# Designing a minibinder against a DUF2442 domain

A binder for this site had to cover exposed aromatic and aliphatic side chains without stranding the charged residues and backbone polar groups among them. Burying greasy surface is favorable, but burying a polar group without a partner is costly. The target was a DUF2442 domain-containing protein from Bacteroidota, possibly one domain of a longer chain, and the binder was a 78-residue helical miniprotein. All structures and binding effects here came from evaluating computer-built interfaces, and none was measured.

Target sequence: MKFTETILDDEVKPVKVVKAELLSDFKIFLIFDDSHQQIVDFYDFLRFSKHESTRKFLNPALFQNFSIVNGNLNWNDYEMCFPIWDLYIGNIVK

Starting binder: SKKELLKEILKVIEEGDKEEAFKLMKKLGKLLEKNSSDKSLYRAFRIFLYYVIYVLDLGYEEEYVEKIKEKIKEIEND

Structure prediction before any mutation:
Amino acid sequence: MKFTETILDDEVKPVKVVKAELLSDFKIFLIFDDSHQQIVDFYDFLRFSKHESTRKFLNPALFQNFSIVNGNLNWNDYEMCFPIWDLYIGNIVK
Amino acid sequence: SKKELLKEILKVIEEGDKEEAFKLMKKLGKLLEKNSSDKSLYRAFRIFLYYVIYVLDLGYEEEYVEKIKEKIKEIEND
Repeated sequence: MKFTETILDDEVKPVKVVKAELLSDFKIFLIFDDSHQQIVDFYDFLRFSKHESTRKFLNPALFQNFSIVNGNLNWNDYEMCFPIWDLYIGNIVK
Repeated sequence: SKKELLKEILKVIEEGDKEEAFKLMKKLGKLLEKNSSDKSLYRAFRIFLYYVIYVLDLGYEEEYVEKIKEKIKEIEND
């Protein structure tokens, strides 16, 4: 799905990640506070990333060390973080 | 203040400095941790994440930079 201005216009309901479990090198299973479940694959984002501080997470040893901070995924104190709605719908990169 | 924060966000976007944008992303995230019920701050952080991730990092849809700035300015009216 393309990034579009409708994503910016939508009133996104407040959601929080309550569980995050690594399934494979770059796939994370998420459960949100409304019981919604999603599997997000970060591989395409990581391989297309143009910035060193995010691209380094193509190393699985670094990628696996995510945490939940304030209801959202977080890598290494905000070095990498994603809009929570994209995690909710599973749409990071096409 | 909200007004000052929004001006800082717009300045960073207008200057296009990737390192300053990543620093601001961290600043916004840490502010939101301390002010988790602040709806304007939440909106600002969410919109700024789209800028950092899609415009700066992936190089996607740079044509939307003006729309992102409009959405940031709208937060003043929250």

Every change below was made in the binder, on the running best.

1. Glu61Pro/Glu63Ser was expected to help, and became the running best. Neither position, one in a loop and one in helix 4, held a steady target contact before or after. Proline may have stiffened the loop, but the contacts did not explain the gain.

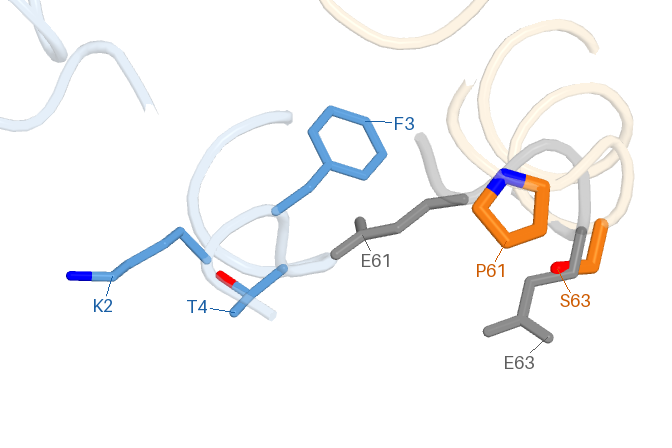
Glu61Pro/Glu63Ser near target Lys2, Phe3 and Thr4, with old side chains gray, new ones orange and target residues blue. Each close-up shows one of several predicted models, with close polar atoms joined by dashes; a bond that most other predictions lack is treated as absent in the text.

2. With Lys26Gly/Tyr64Phe, predicted binding was weaker. Glycine in helix 2 gave up a salt bridge to target Asp77 and most of the packing against target Tyr78. In helix 4, the ring at 64 shifted from target Phe3 to Thr4 and Leu8. Binder Tyr50 also lost its hydrogen bond to target Asp86, so either change could have been responsible.

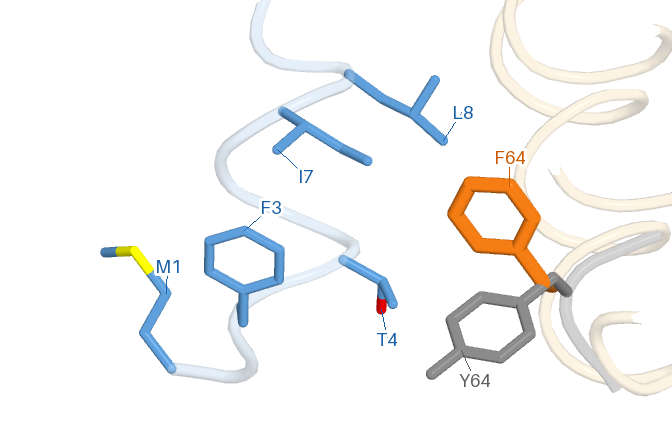
Tyr64Phe with target Phe3, Thr4 and Leu8.

3. Lys30Arg/Leu49Gly was predicted to be very harmful. Arginine preserved the lysine's contacts with target Asp77 and Tyr78. Leu49 in helix 3 had rested against target Cys81 and Pro83, whereas glycine only grazed the proline. Lost hydrophobic packing and a floppier helix seemed the likelier causes.

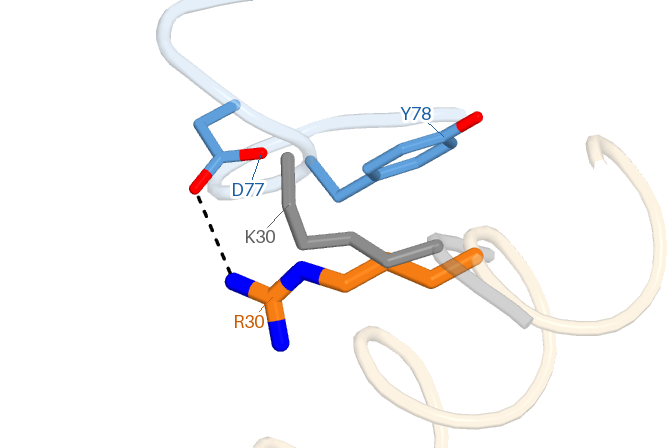
Lys30Arg with target Asp77 and Tyr78.

4. Predicted binding was much weaker with Lys30Ile/Ile53His. Isoleucine at 30 still touched target Tyr78 but could not pair with Asp77, and binder Lys26 lost that salt bridge too. Histidine in helix 3 kept contact with target Phe45 but traded Phe82 packing for a hydrogen bond to the Cys81 backbone, plausibly a poor exchange in a greasy spot.

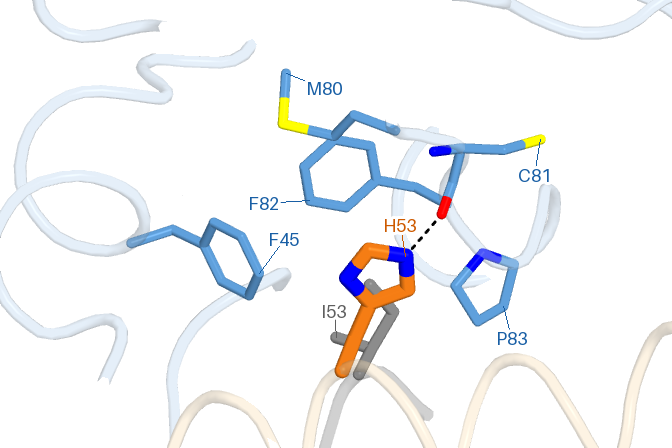
Ile53His with target Phe45, Cys81 and Phe82.

5. Gly29Arg alone was expected to hurt badly. The glycine's backbone, in helix 2, had hydrogen-bonded to target Tyr78. Arginine packed against that ring and reached the backbone of target Val69 and Leu73, but binder Phe45 lost its own Tyr78 contact. A side chain here probably crowded a close approach.

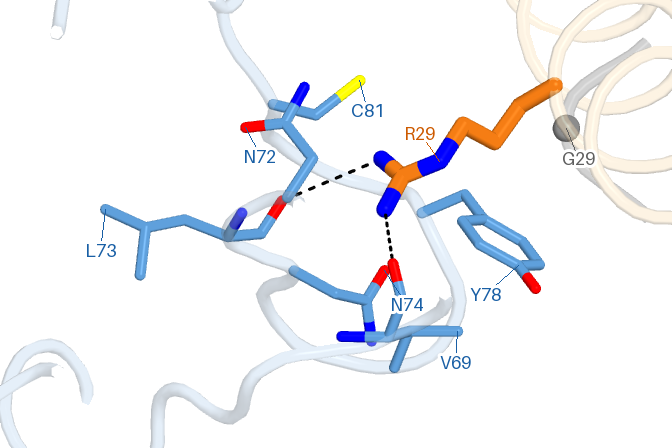
Gly29Arg with target Val69, Leu73 and Tyr78.

6. Leu58Ile was predicted to be harmless, though no improvement, and was not kept. Both isomers, late in helix 3, lay against target Phe45 and Phe48. Isoleucine lost target Val93 while gaining a backbone hydrogen bond to Lys50, apparently an even trade.

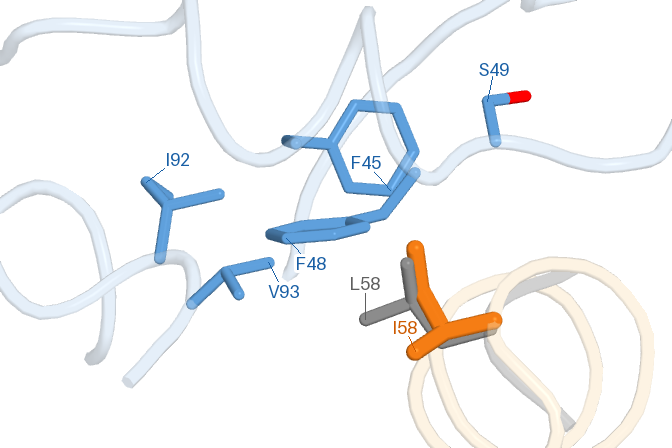
Leu58Ile with target Phe45, Phe48 and Val93.

7. Gly29Tyr/Tyr54Leu made predicted binding far weaker. The complex could not be modelled reliably, leaving the new contacts unknown. Tyrosine added bulk at position 29, while leucine in helix 3 lacked the hydroxyl that had bonded to target Asp86 and the Ile92 backbone. Either could have mattered.

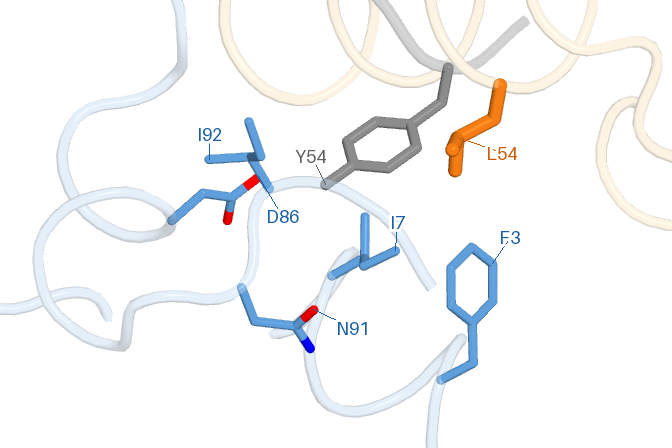
Tyr54Leu with target Phe3, Asp86 and Ile92.

8. Tyr54Ser/Leu58Ile was expected to hurt. Serine made no lasting target contact, giving up the tyrosine's hydrogen bonds and its packing on target Phe3 and Asp86. Ile58 retained only target Phe45. Since Leu58Ile alone had been neutral, the evidence pointed to serine, presumably too short to reach.

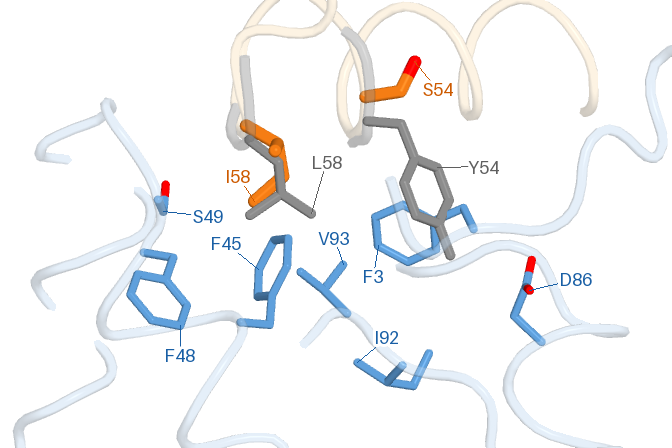
Tyr54Ser/Leu58Ile with target Phe3, Phe45 and Asp86.

9. Gly16Lys/Asp57Leu left predicted binding about the same and was set aside. Loop position 16 stayed out of contact. In helix 3, leucine dropped the aspartate's hydrogen bonds to target Ser49 and Thr54, but kept the backbone link to Lys50 and packed against Phe45, His51 and Thr54. Nonpolar contact may have compensated for the polar losses.

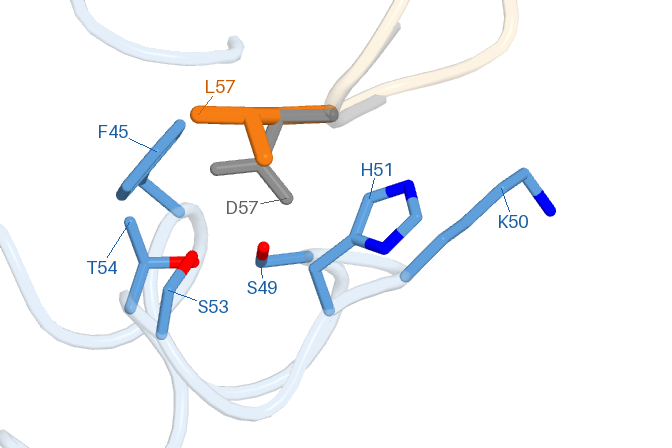
Asp57Leu with target Phe45, Lys50, His51 and Thr54.

10. Leu32Arg was expected neither to help nor to hurt, so leucine stayed. Both side chains in helix 2 merely brushed target Asn70, suggesting an edge position with room for a charge.

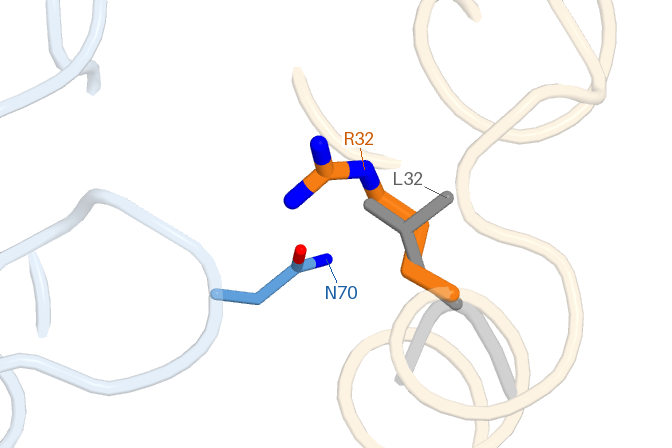
Leu32Arg with target Asn70.

11. For Gly29Asn/Ile53Ala, predicted binding was much weaker, and no trustworthy binding geometry emerged. Alanine removed most of the side chain that had contacted target Phe45 and Phe82. Asparagine again put a side chain beside target Tyr78, and the two effects could not be separated.

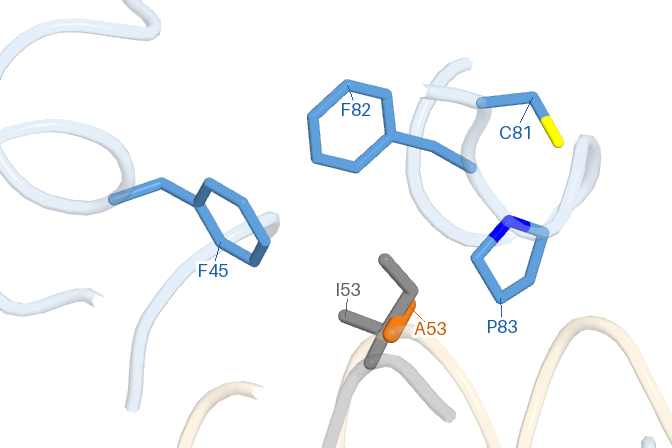
Ile53Ala with target Phe45 and Phe82.

12. Arg46Gln was predicted to be helpful and was carried forward. From helix 3, arginine had reached the backbone of target Ile7, Leu8 and Asp9. Glutamine instead packed against target Ile84 and bonded to its backbone, while binder Tyr42 gained contact with target Pro14. The shorter, neutral side chain may have been cheaper to bury.

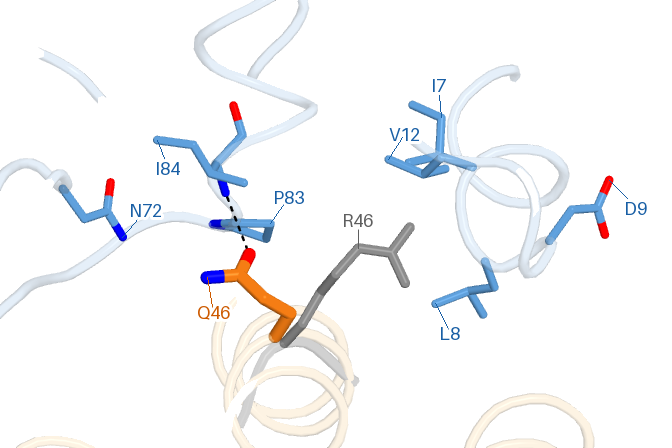
Arg46Gln with target Ile7, Leu8, Asp9 and Ile84.

13. Predicted binding was stronger with Phe22Asp/Leu58Phe, which became the running best. Aspartate in helix 2 abandoned the old ring's contacts with target His51 and Thr54. Phenylalanine at 58 kept target Phe45, Phe48 and Val93 and added Ser49 and Lys94, while binder Leu56 gained backbone hydrogen bonds to target Lys50 and His51. Fuller coverage of the aromatic patch was a plausible cause, though neither change was tested alone.

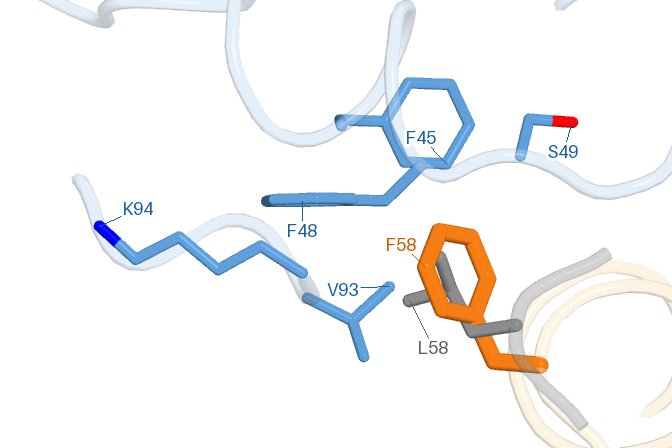
Leu58Phe with target Phe45, Phe48, Ser49, Val93 and Lys94.

14. Arg43Met/Leu56Tyr, both in helix 3, was expected to hurt greatly. Methionine touched target Val12, where arginine had made no steady contact. Tyrosine kept the backbone bond to target His51 but lost that to Lys50. Binder Phe58 and Tyr60 also slipped off target Lys94 and Val93, respectively, suggesting that this end had become unseated.

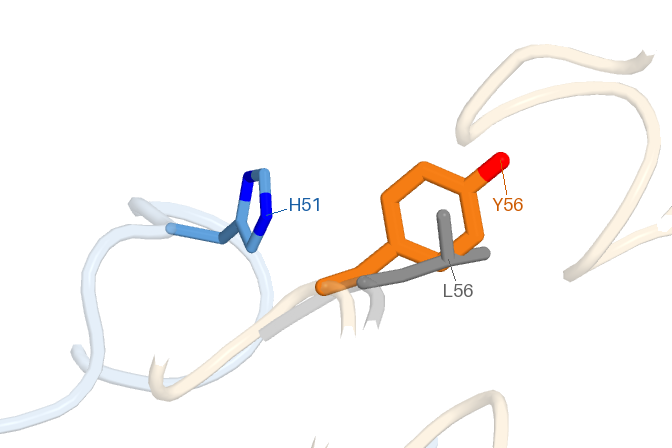
Leu56Tyr with target His51.

15. Phe58Pro was predicted to be harmful. All of the ring's packing, including that against target Phe45, Phe48 and Val93, disappeared. Proline lacks a backbone NH and may also have distorted the helix end, where binder Leu56 lost its bond to target His51.

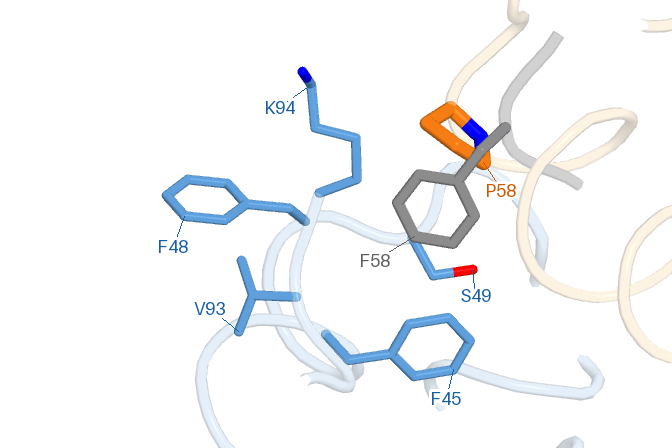
Phe58Pro with target Phe45, Phe48 and Val93.

16. Tyr60Gln/Lys71Leu left predicted binding far weaker. The loop tyrosine had covered target Val93, whereas glutamine only skimmed Met1 and Lys94. Leucine in helix 4 still packed against target Leu8 but could not bond to its backbone as lysine had. Both losses may have contributed.

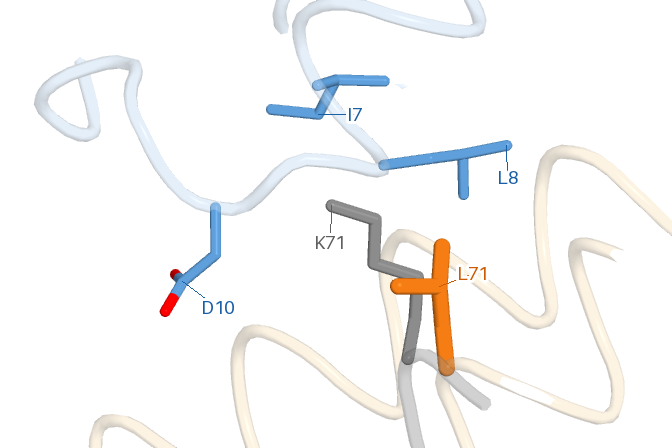
Lys71Leu with target Ile7, Leu8 and Asp10.

17. Leu32Phe/Tyr50Arg was expected to hurt. Phenylalanine kept a backbone bond to target Asn70 and added packing there. Arginine in helix 3 retained target Ile7 and Pro83, bonded to the Ile7 backbone and replaced the hydrogen bond to Asp86 with a salt bridge. These contacts did not explain the decline, although burying a charge can cost more than pairing it repays.

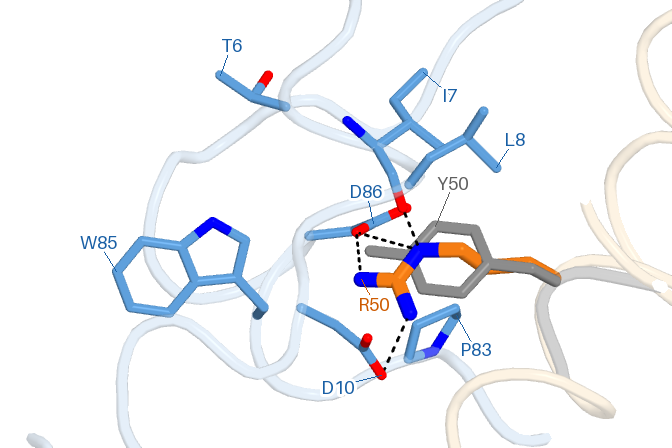
Tyr50Arg with target Ile7, Pro83 and Asp86.

18. With Lys18Gln/Phe58Trp, predicted binding was weaker. Glutamine in helix 2 kept the packing against target His51 and added a hydrogen bond. Tryptophan held target Phe45, Phe48 and Val93 but lost Ser49 and Lys94. The larger ring may have fitted less well, although it was not tested alone.

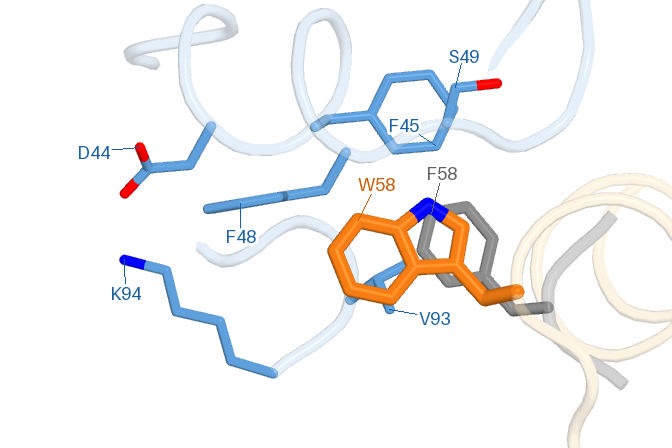
Phe58Trp with target Phe45, Phe48 and Val93.

The best design overall was variant 13, carrying Phe22Asp/Arg46Gln/Leu58Phe/Glu61Pro/Glu63Ser. Its interface was modelled with confidence, and its predicted binding was much stronger than that of the starting binder.

Final binder: SKKELLKEILKVIEEGDKEEADKLMKKLGKLLEKNSSDKSLYRAFQIFLYYVIYVLDFGYPESYVEKIKEKIKEIEND

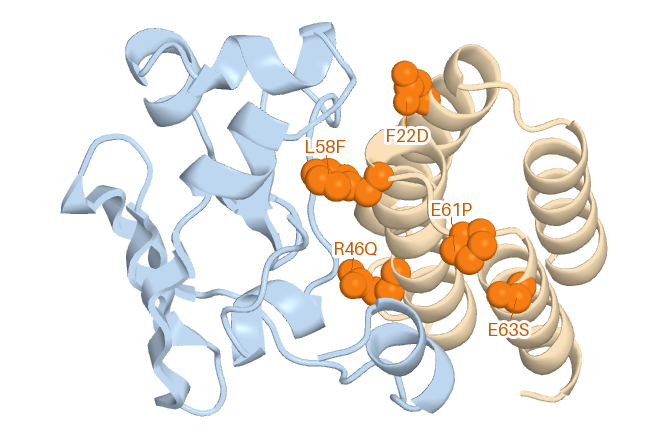
The final complex, with the target pale blue, the binder pale orange and side chains that differ from the start as orange spheres.

The predictions favored a largely hydrophobic helix 3, with aliphatic Leu49 and Ile53 against target Cys81, Phe82 and Pro83, and Phe58 over target Phe45, Phe48 and Val93, with loop Tyr60 alongside. For polar partners, they favored tyrosines at binder positions 50 and 54 bonding to target Asp86, neutral Gln46 at target Ile84, and Lys71 at target Leu8. On helix 2, they favored positive charges at 26 and 30 facing target Asp77, and glycine at 29 beside target Tyr78.

The predictions argued against a side chain at binder position 29, proline at 58 and a short residue at 54. Less certainly, because those changes came in pairs, they disfavored trimming 49 or 53, histidine at 53, arginine at 50 and larger residues at 56 or 58. Positions 32 and 57 appeared more forgiving.